The surface that the binder covers on the C-type lysozyme inhibitor domain-containing protein from Alcaligenaceae is made mostly of strands and loops. The strands present aliphatic and aromatic side chains, while the loops add small residues, polar groups and accessible backbone. The binder is a helical miniprotein of 64 residues.

Target sequence: MAKKLHLYPIAAVLAATALAGCAAPAQKPAGEGEQALRAKFVCEGGTTLDVTFRDEKAWVTLADGSVFVLPQRPAASGYWYSSGIHELRGKGNEATWGVGRMVPLNCRAE

Starting binder sequence: SREEIERAVERFLDKNFADFFEYNGEDSARSLFDLIKSSIASQFGISVSDLERIFNEWVERQKQ

Predicted complex (target, then binder):
Amino acid sequence: MAKKLHLYPIAAVLAATALAGCAAPAQKPAGEGEQALRAKFVCEGGTTLDVTFRDEKAWVTLADGSVFVLPQRPAASGYWYSSGIHELRGKGNEATWGVGRMVPLNCRAE
Amino acid sequence: SREEIERAVERFLDKNFADFFEYNGEDSARSLFDLIKSSIASQFGISVSDLERIFNEWVERQKQ
Repeated sequence: MAKKLHLYPIAAVLAATALAGCAAPAQKPAGEGEQALRAKFVCEGGTTLDVTFRDEKAWVTLADGSVFVLPQRPAASGYWYSSGIHELRGKGNEATWGVGRMVPLNCRAE
Repeated sequence: SREEIERAVERFLDKNFADFFEYNGEDSARSLFDLIKSSIASQFGISVSDLERIFNEWVERQKQ
């Protein structure tokens, strides 16, 4: 009669205590799109521009999700990006948004 | 650490601003920087004032 019960101190390996970190959770790792330089503009009439400056271009996204790619143009002061049809031209936080031959909208970065 | 963040900012400026600076010159580079400095400062977790100091020093190095 040699029946021996093994009494193991149960190390509950399931006690993966959630780190109640001081930080807000669920952040995607920074690193993707780290090359992008971003600004947001609000223009006359409520038009908004979400702009990424990348690869010597301005990538302008409108509220409806349309994206326009504007090549960089030489500027002695300020910045100038134009595809010919669309134009973002400005200095500091003030810019104009041009579409074709329409009167450009005055815009301000937020 | 602060030194690591400042080196990361300098690398960011080298990668993203050096060609713009060469193409358009200092005044245009400062204008674009003024537009996006709040976004950059937020990305690196530093004050706009600290970023401006780093940028000014970086600009002076581009001229040498």

Binder helices 1 and 2 form the starting interface. On helix 1, F12 and N16 rest against target L37, D19 lies near the similarly charged target E56, F20 meets target Q72, and Y23 covers target Q72 and P74. Binder N24 hydrogen bonds to the backbone of target A75. On helix 2, S28 hydrogen bonds to the backbone of target A75, S77 and G78, and S31 touches target G78 and K91. Binder L32, L35 and I36 gather around target F53.

Each mutant is made from the baseline, the best design so far, and compared with it. All structures and changes in binding described here are computed predictions, not experimental observations.

The first mutant combines N16W, S31D and L35F, and its predicted affinity is far lower. In the baseline, N16 touches target L37, S31 lies against target G78 and K91, and L35 sits among target A39, F41, F53, Y79 and G92. The mutant cannot be placed reliably on the target, so its contacts are unknown. Added bulk or the new charge may be responsible, but the effects cannot be separated here.

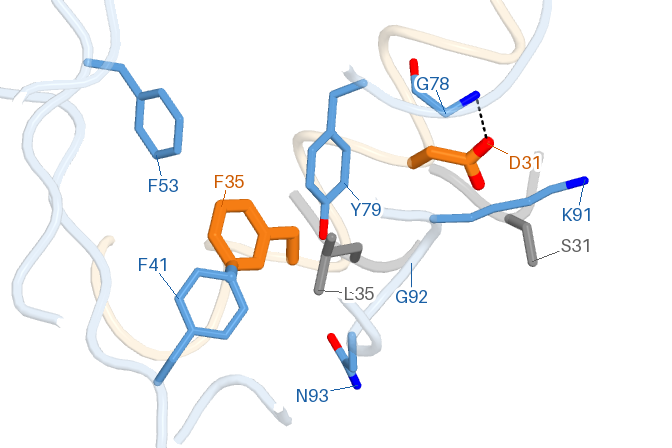
Binder mutations L35F and S31D with target F41, F53, G78, Y79, K91, G92 and N93, showing old side chains in gray, new ones in orange and target residues in blue. Dashes in these pictures mark polar contacts in a single prediction; a bond that most other predictions lack is treated as absent in the text.

K15R, on helix 1, scores about level with the baseline. Neither lysine nor arginine makes a lasting contact with the target, so exchanging one positive side chain for another seems to matter little. The mutation is not kept.

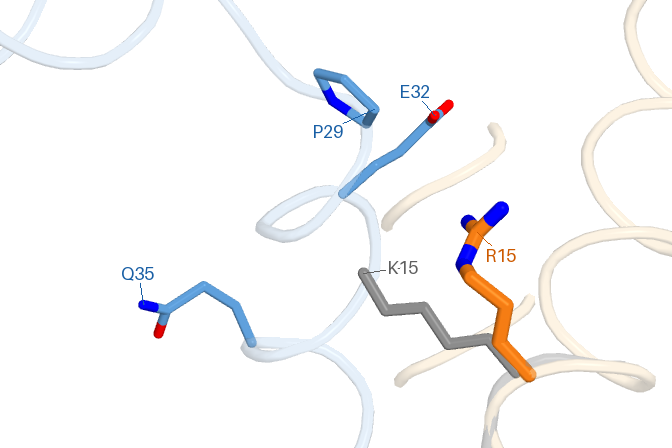
Binder K15R with target P29, E32 and Q35.

F20S comes out far behind in the prediction. The phenylalanine lies against target Q72, and with serine there is no dependable model of the complex. A small hydroxyl side chain probably cannot replace the broad packing surface of the ring.

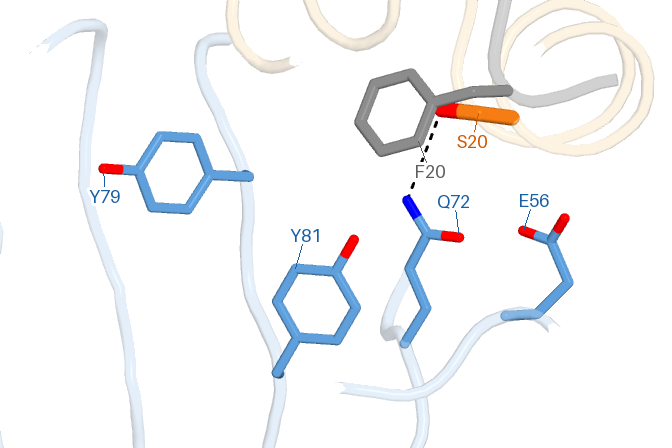
Binder F20S with target E56, Q72, Y79 and Y81.

F20W enlarges the same side chain and is inferior by the score, though less severely. Again the binder's placement is uncertain, leaving the fate of the contact with target Q72 unknown. Together, the two mutants suggest that a ring is useful here and that its size and shape also matter.

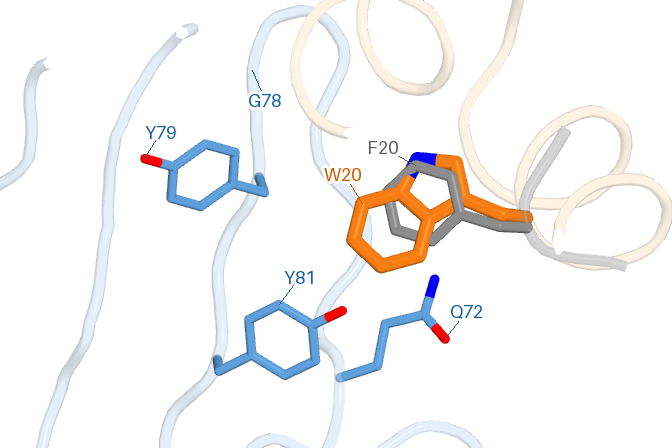
Binder F20W with target Q72, G78, Y79 and Y81.

With S31G, on helix 2, predicted affinity is higher. Serine rests against target G78 and K91, whereas glycine forms a hydrogen bond between its own backbone and that of target G92. Neighboring binder L32 also gains contact with target Y79. Glycine usually costs a helix some stability, but losing the side chain appears to let this helix settle closer to the target. S31G enters the baseline.

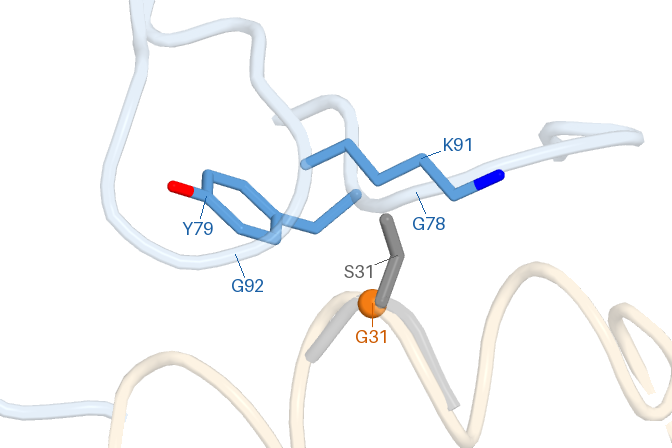
Binder S31G with target G78, Y79, K91 and G92.

D19R reverses a charge on helix 1 and scores above the baseline. The aspartate, near target E56 in the starting design, has no persistent contact in the current baseline. Arginine is longer and positive, and it forms a salt bridge with E56, the likely source of the gain. D19R is carried forward alongside S31G.

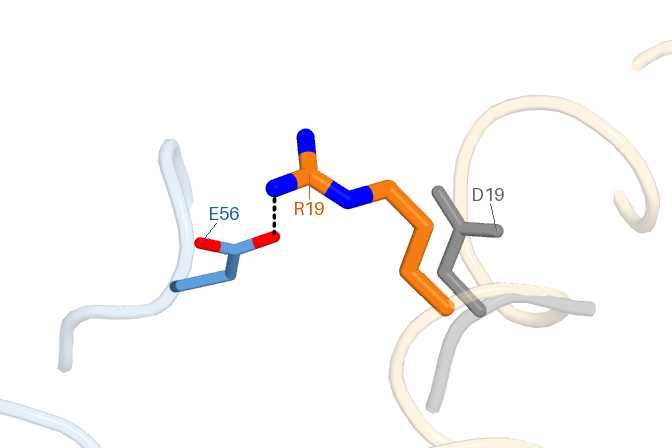
Binder D19R with target E56.

F17S is far inferior by the score. This helix 1 phenylalanine only grazes target L37, and serine makes no lasting contact, a difference that seems too small to explain the result. However, binder F20 also loses target Y79, and binder S28 loses its hydrogen bond to the backbone of target S77. F17 may therefore support the binder shape that holds other residues in position.

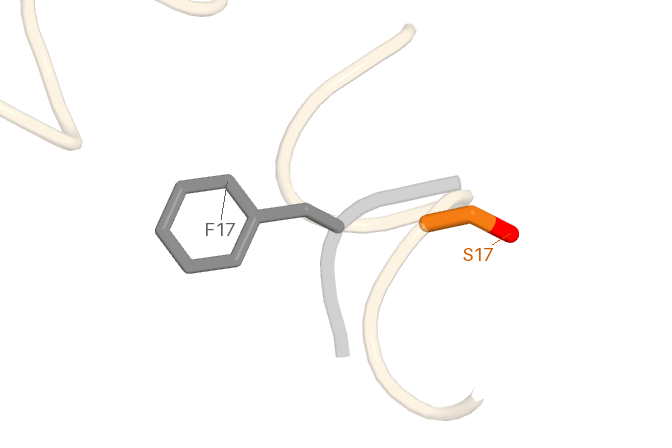
Binder F17S, with the old binder laid onto the new pose and no target residue near enough to be drawn.

Predicted affinity is lower for N16Q. Asparagine fits against target L37, while glutamine, the same amide on a chain one carbon longer, hardly meets it. The extra length and flexibility may carry the side chain away from that contact.

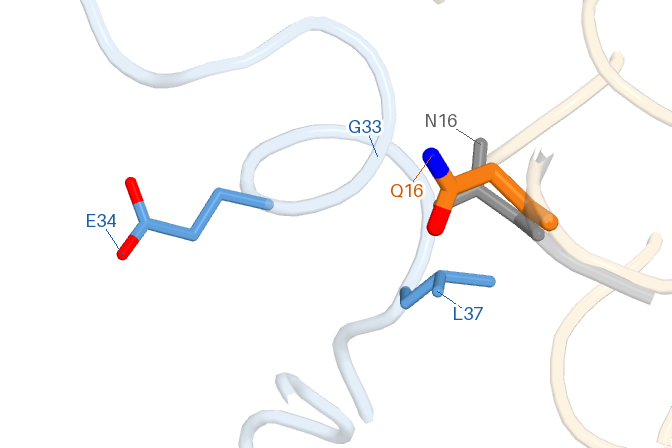
Binder N16Q with target G33, E34 and L37.

N24Q makes the same extension farther along helix 1 and scores far below the baseline. Glutamine keeps the hydrogen bond to the backbone of target A75, and binder F12 gains contact with target G33. Yet binder F20 parts from target Y79, and binder Y23 from target Q72 and P74. A plausible reading is that making the same bond with a longer side chain displaces this end of the helix, at the expense of its aromatic packing.

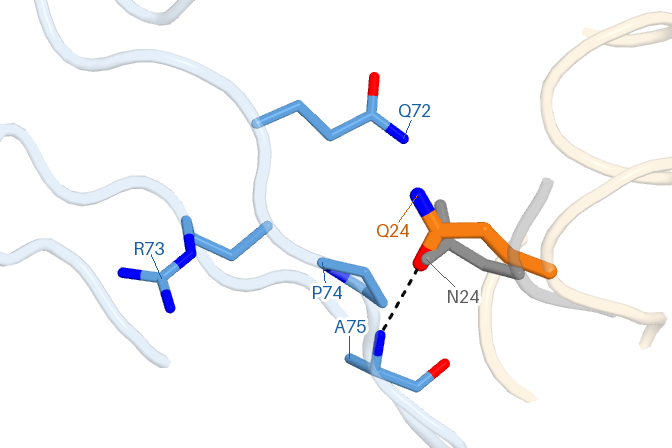
Binder N24Q with target Q72, R73, P74 and A75.

The mutant carrying R19D, L32F and I36F comes out ahead in the prediction. On helix 2, F32 keeps the leucine's contacts with target F53 and Y79 and adds L37, while F36 keeps the isoleucine's contacts with target L37 and F53 and adds R38. Binder Y23 gains target R73, and binder Q43 loses its packing and backbone hydrogen bond with target A36.

R19D gives up the salt bridge and returns a negative charge to the vicinity of target E56. Since the opposite mutation was favorable alone, the two rings probably outweigh that cost by covering the hydrophobic strand surface more fully, although their separate shares are unknown. All three mutations join S31G in the new baseline, which again has D19.

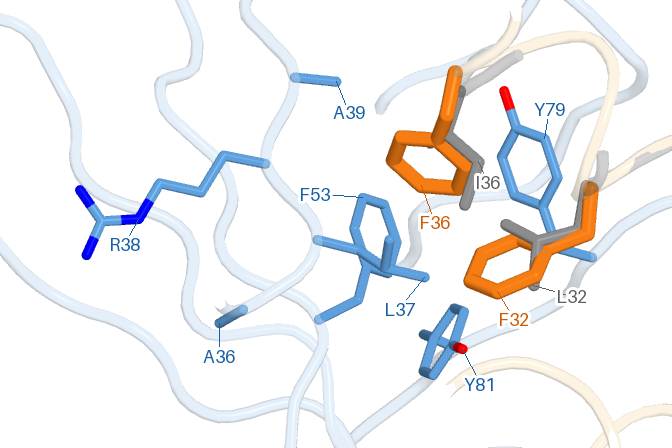
Binder L32F and I36F with target A36, L37, R38, A39, F53, Y79 and Y81.

F20H, F36L and S39V together score below this baseline. Histidine hydrogen bonds to target Q72 in place of the phenylalanine's packing against Q72 and Y79. L36 retains target L37 and F53 but not R38, and V39 touches target A36, where serine had no regular partner.

The rest of the interface shifts too. Binder F12 gains target G33, binder N24 gains target P74, and binder D27 forms a backbone hydrogen bond with target G78. Meanwhile binder F17 loses target L37, and binder Y23 loses target Q72 and R73. The new contacts apparently do not repay the lost aromatic packing, but no single mutation can be blamed.

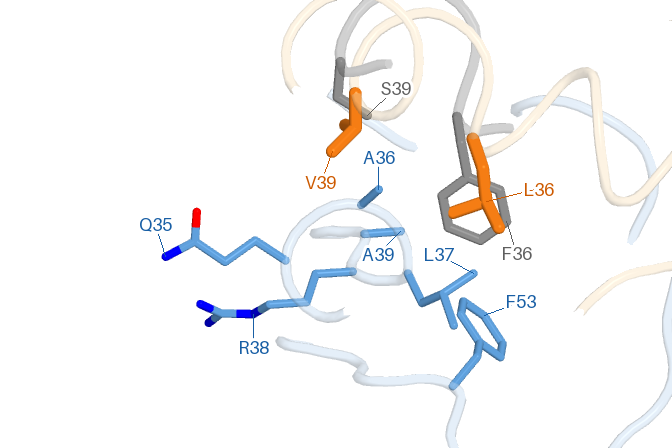
Binder F36L and S39V with target Q35, A36, L37, R38, A39 and F53.

For the combination of F20M, L35M and Q43K, predicted affinity is much lower. In the baseline, F20 lies against target Q72 and Y79, L35 occupies its site beside target F41 and F53, and Q43 just brushes target G31 and Q35. The mutant yields no trustworthy arrangement to compare. Flexible methionines may fit the two packed sites poorly, though the lysine could also contribute.

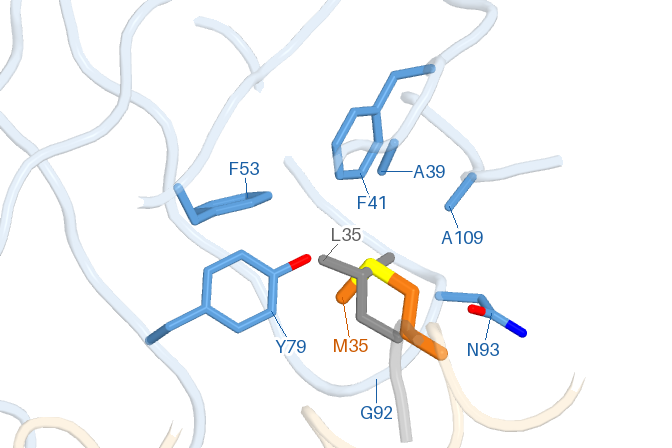
Binder L35M with target A39, F41, F53, Y79, G92, N93 and A109.

A mutant with G31L, F32L and F36L falls far behind in the prediction. It replaces the glycine bonded to target G92 and both rings that cover target L37 and F53, and its position on the target is unresolved. Leucine at 31 could obstruct the close backbone approach, while leucines at 32 and 36 offer less surface. Either effect, or both, may operate.

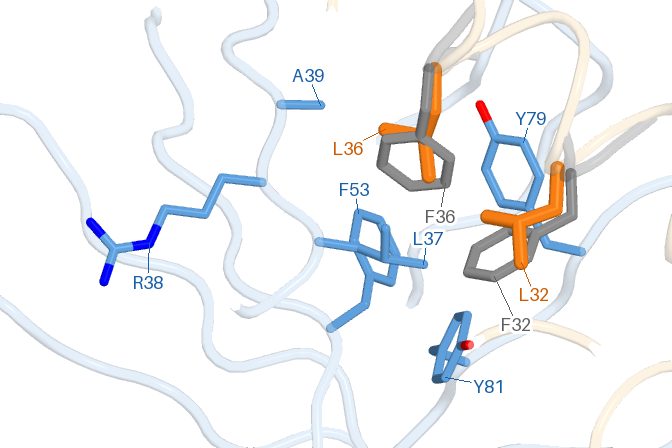
Binder F36L and F32L, with the mutant laid onto the earlier design's pose, beside target L37, R38, A39, F53, Y79 and Y81.

Q43R leaves predicted affinity essentially unchanged. The helix 2 glutamine makes only glancing contact with target G31 and Q35, and arginine hydrogen bonds to the backbone of target E34. Such a bond at the rim may be worth little because it competes with water. The baseline retains Q43.

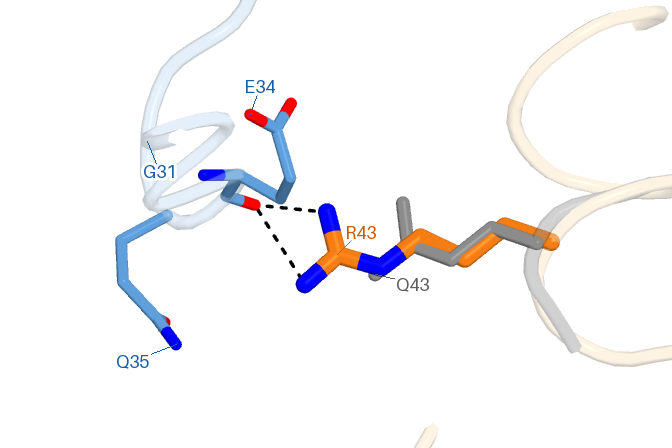
Binder Q43R with target G31, E34 and Q35.

By the score, F36M is inferior to the baseline. Methionine reaches the same target residues as phenylalanine, L37, R38 and F53, so the local partners do not explain the difference. Farther away, binder Y23 loses target R73, and binder S28 loses its hydrogen bond to the backbone of target A75. The rigid ring may seat the whole binder better than a flexible chain does.

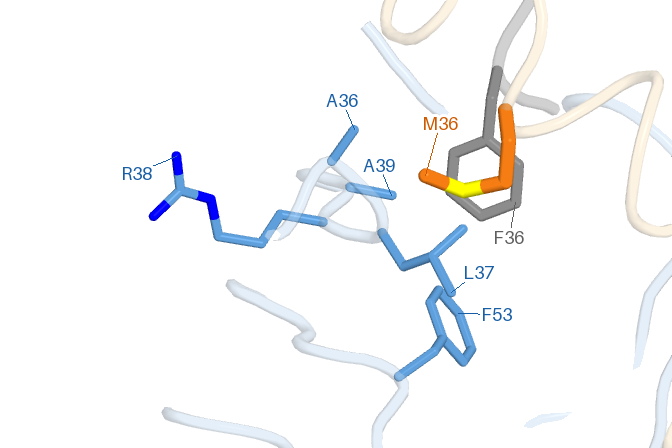
Binder F36M with target A36, L37, R38, A39 and F53.

Combining N16M, F17I and D34Q gives a lower predicted affinity. M16 adds target A36 to the existing contact with L37, and Q34 on helix 2 rests against target G92, where aspartate only skimmed G92 and N93. In contrast, I17 scarcely reaches target L37, against which F17 packs in this baseline. A cost from losing that ring would agree with F17S, but this mutant does not isolate it.

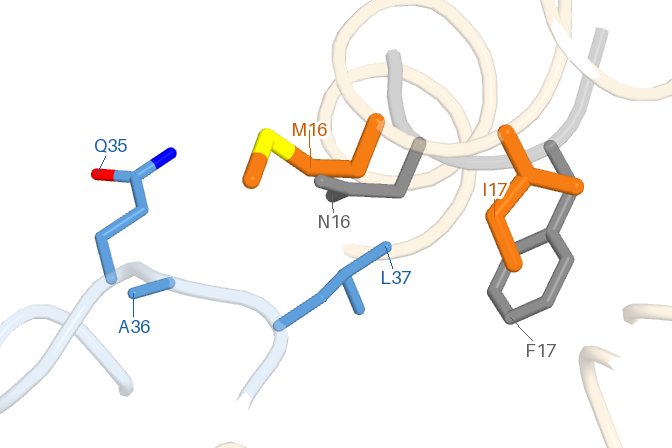
Binder N16M and F17I with target Q35, A36 and L37.

L35F, now made alone, scores far below the baseline. Leucine nestles among target A39, F41, F53, Y79 and G92, and with phenylalanine no reliable complex emerges. The pocket is probably too tight, or unsuitably shaped, for a ring. This mutation may also have contributed to the first mutant's decline, although the baseline then was different.

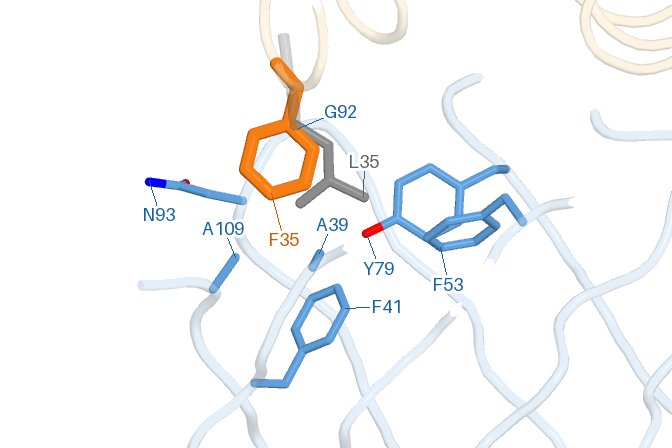
Binder L35F with target A39, F41, F53, Y79, G92, N93 and A109.

N16F comes out roughly even in the prediction. The ring keeps the asparagine's contact with target L37 and extends to target Q35 and A36. The contacts do not explain why this wider coverage brings no gain, but the result argues against size alone as the difficulty with N16Q. The baseline keeps N16.

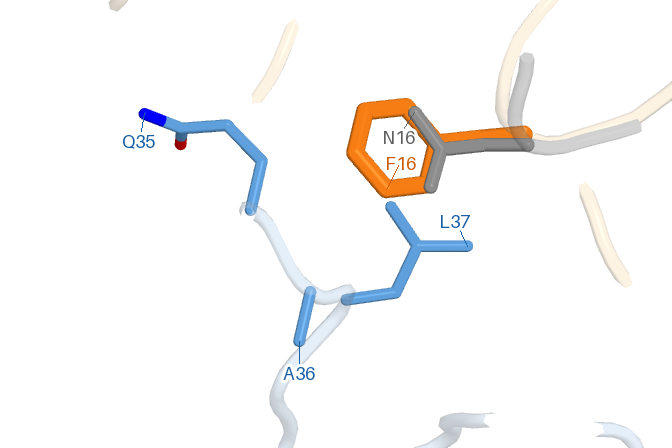
Binder N16F with target Q35, A36 and L37.

Y23F is comparable to the baseline by the score. Both rings lie against target Q72, R73 and P74, which suggests that the ring provides the interaction and the tyrosine hydroxyl adds little. The mutation is not adopted.

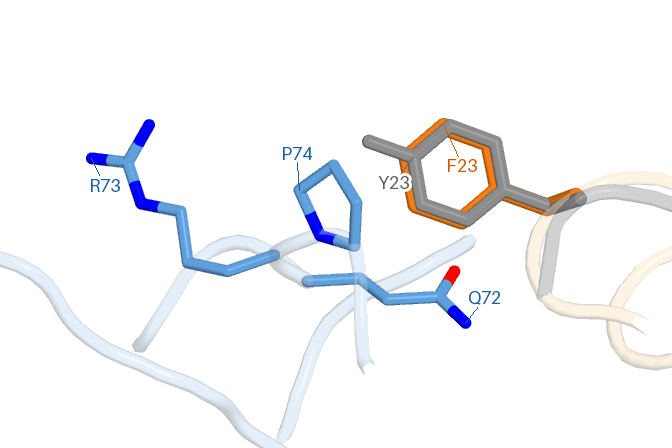
Binder Y23F with target Q72, R73 and P74.

The best design overall is thus the baseline established by R19D, L32F and I36F. Because position 19 has returned to aspartate, it differs from the start only by S31G, L32F and I36F. Its predicted affinity is far higher than that of the starting design, and its interface is modelled with confidence.

Final binder sequence: SREEIERAVERFLDKNFADFFEYNGEDSARGFFDLFKSSIASQFGISVSDLERIFNEWVERQKQ

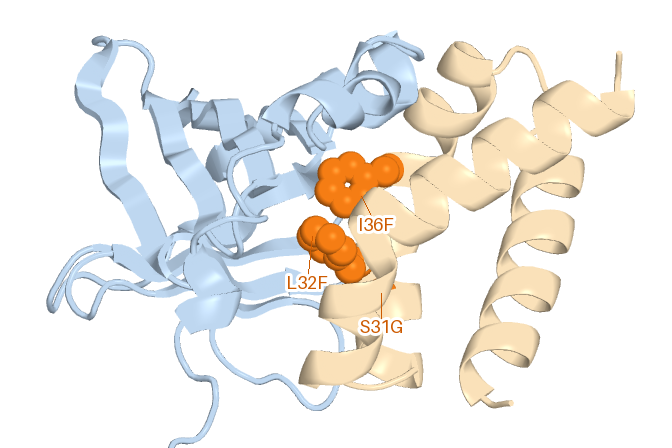
The whole final complex, with the target in pale blue, the binder in pale orange and the side chains that differ from the start as orange spheres.

Against this target, the predictions favor a helix fitted closely to the hydrophobic surface around target L37, F53 and Y79. On binder helix 2, that means glycine at 31 for a backbone hydrogen bond with target G92, leucine at 35 for the pocket by target F41, and phenylalanines at 32 and 36. The two rings are supported as a pair, with separate evidence only for phenylalanine over methionine at 36.

On helix 1, the predictions favor phenylalanine at 17 near target L37 and at 20 against target Q72 and Y79, with either tyrosine or phenylalanine at 23. The short polar side chains of binder N24 and S28 hold the backbone of the target loop from A75 to G78, although S28 itself is untested. Arginine at binder position 19, paired with target E56, is favorable alone but remains untried with F32 and F36.

The changes to avoid, according to the predictions, are a phenylalanine at binder position 35, serine at 17 or 20, tryptophan at 20, glutamine at 16 or 24, and probably any bulky side chain at 31. Extra rim contacts from positions 16 and 43 bring no clear predicted gain, so the fit of the central side chains deserves attention first.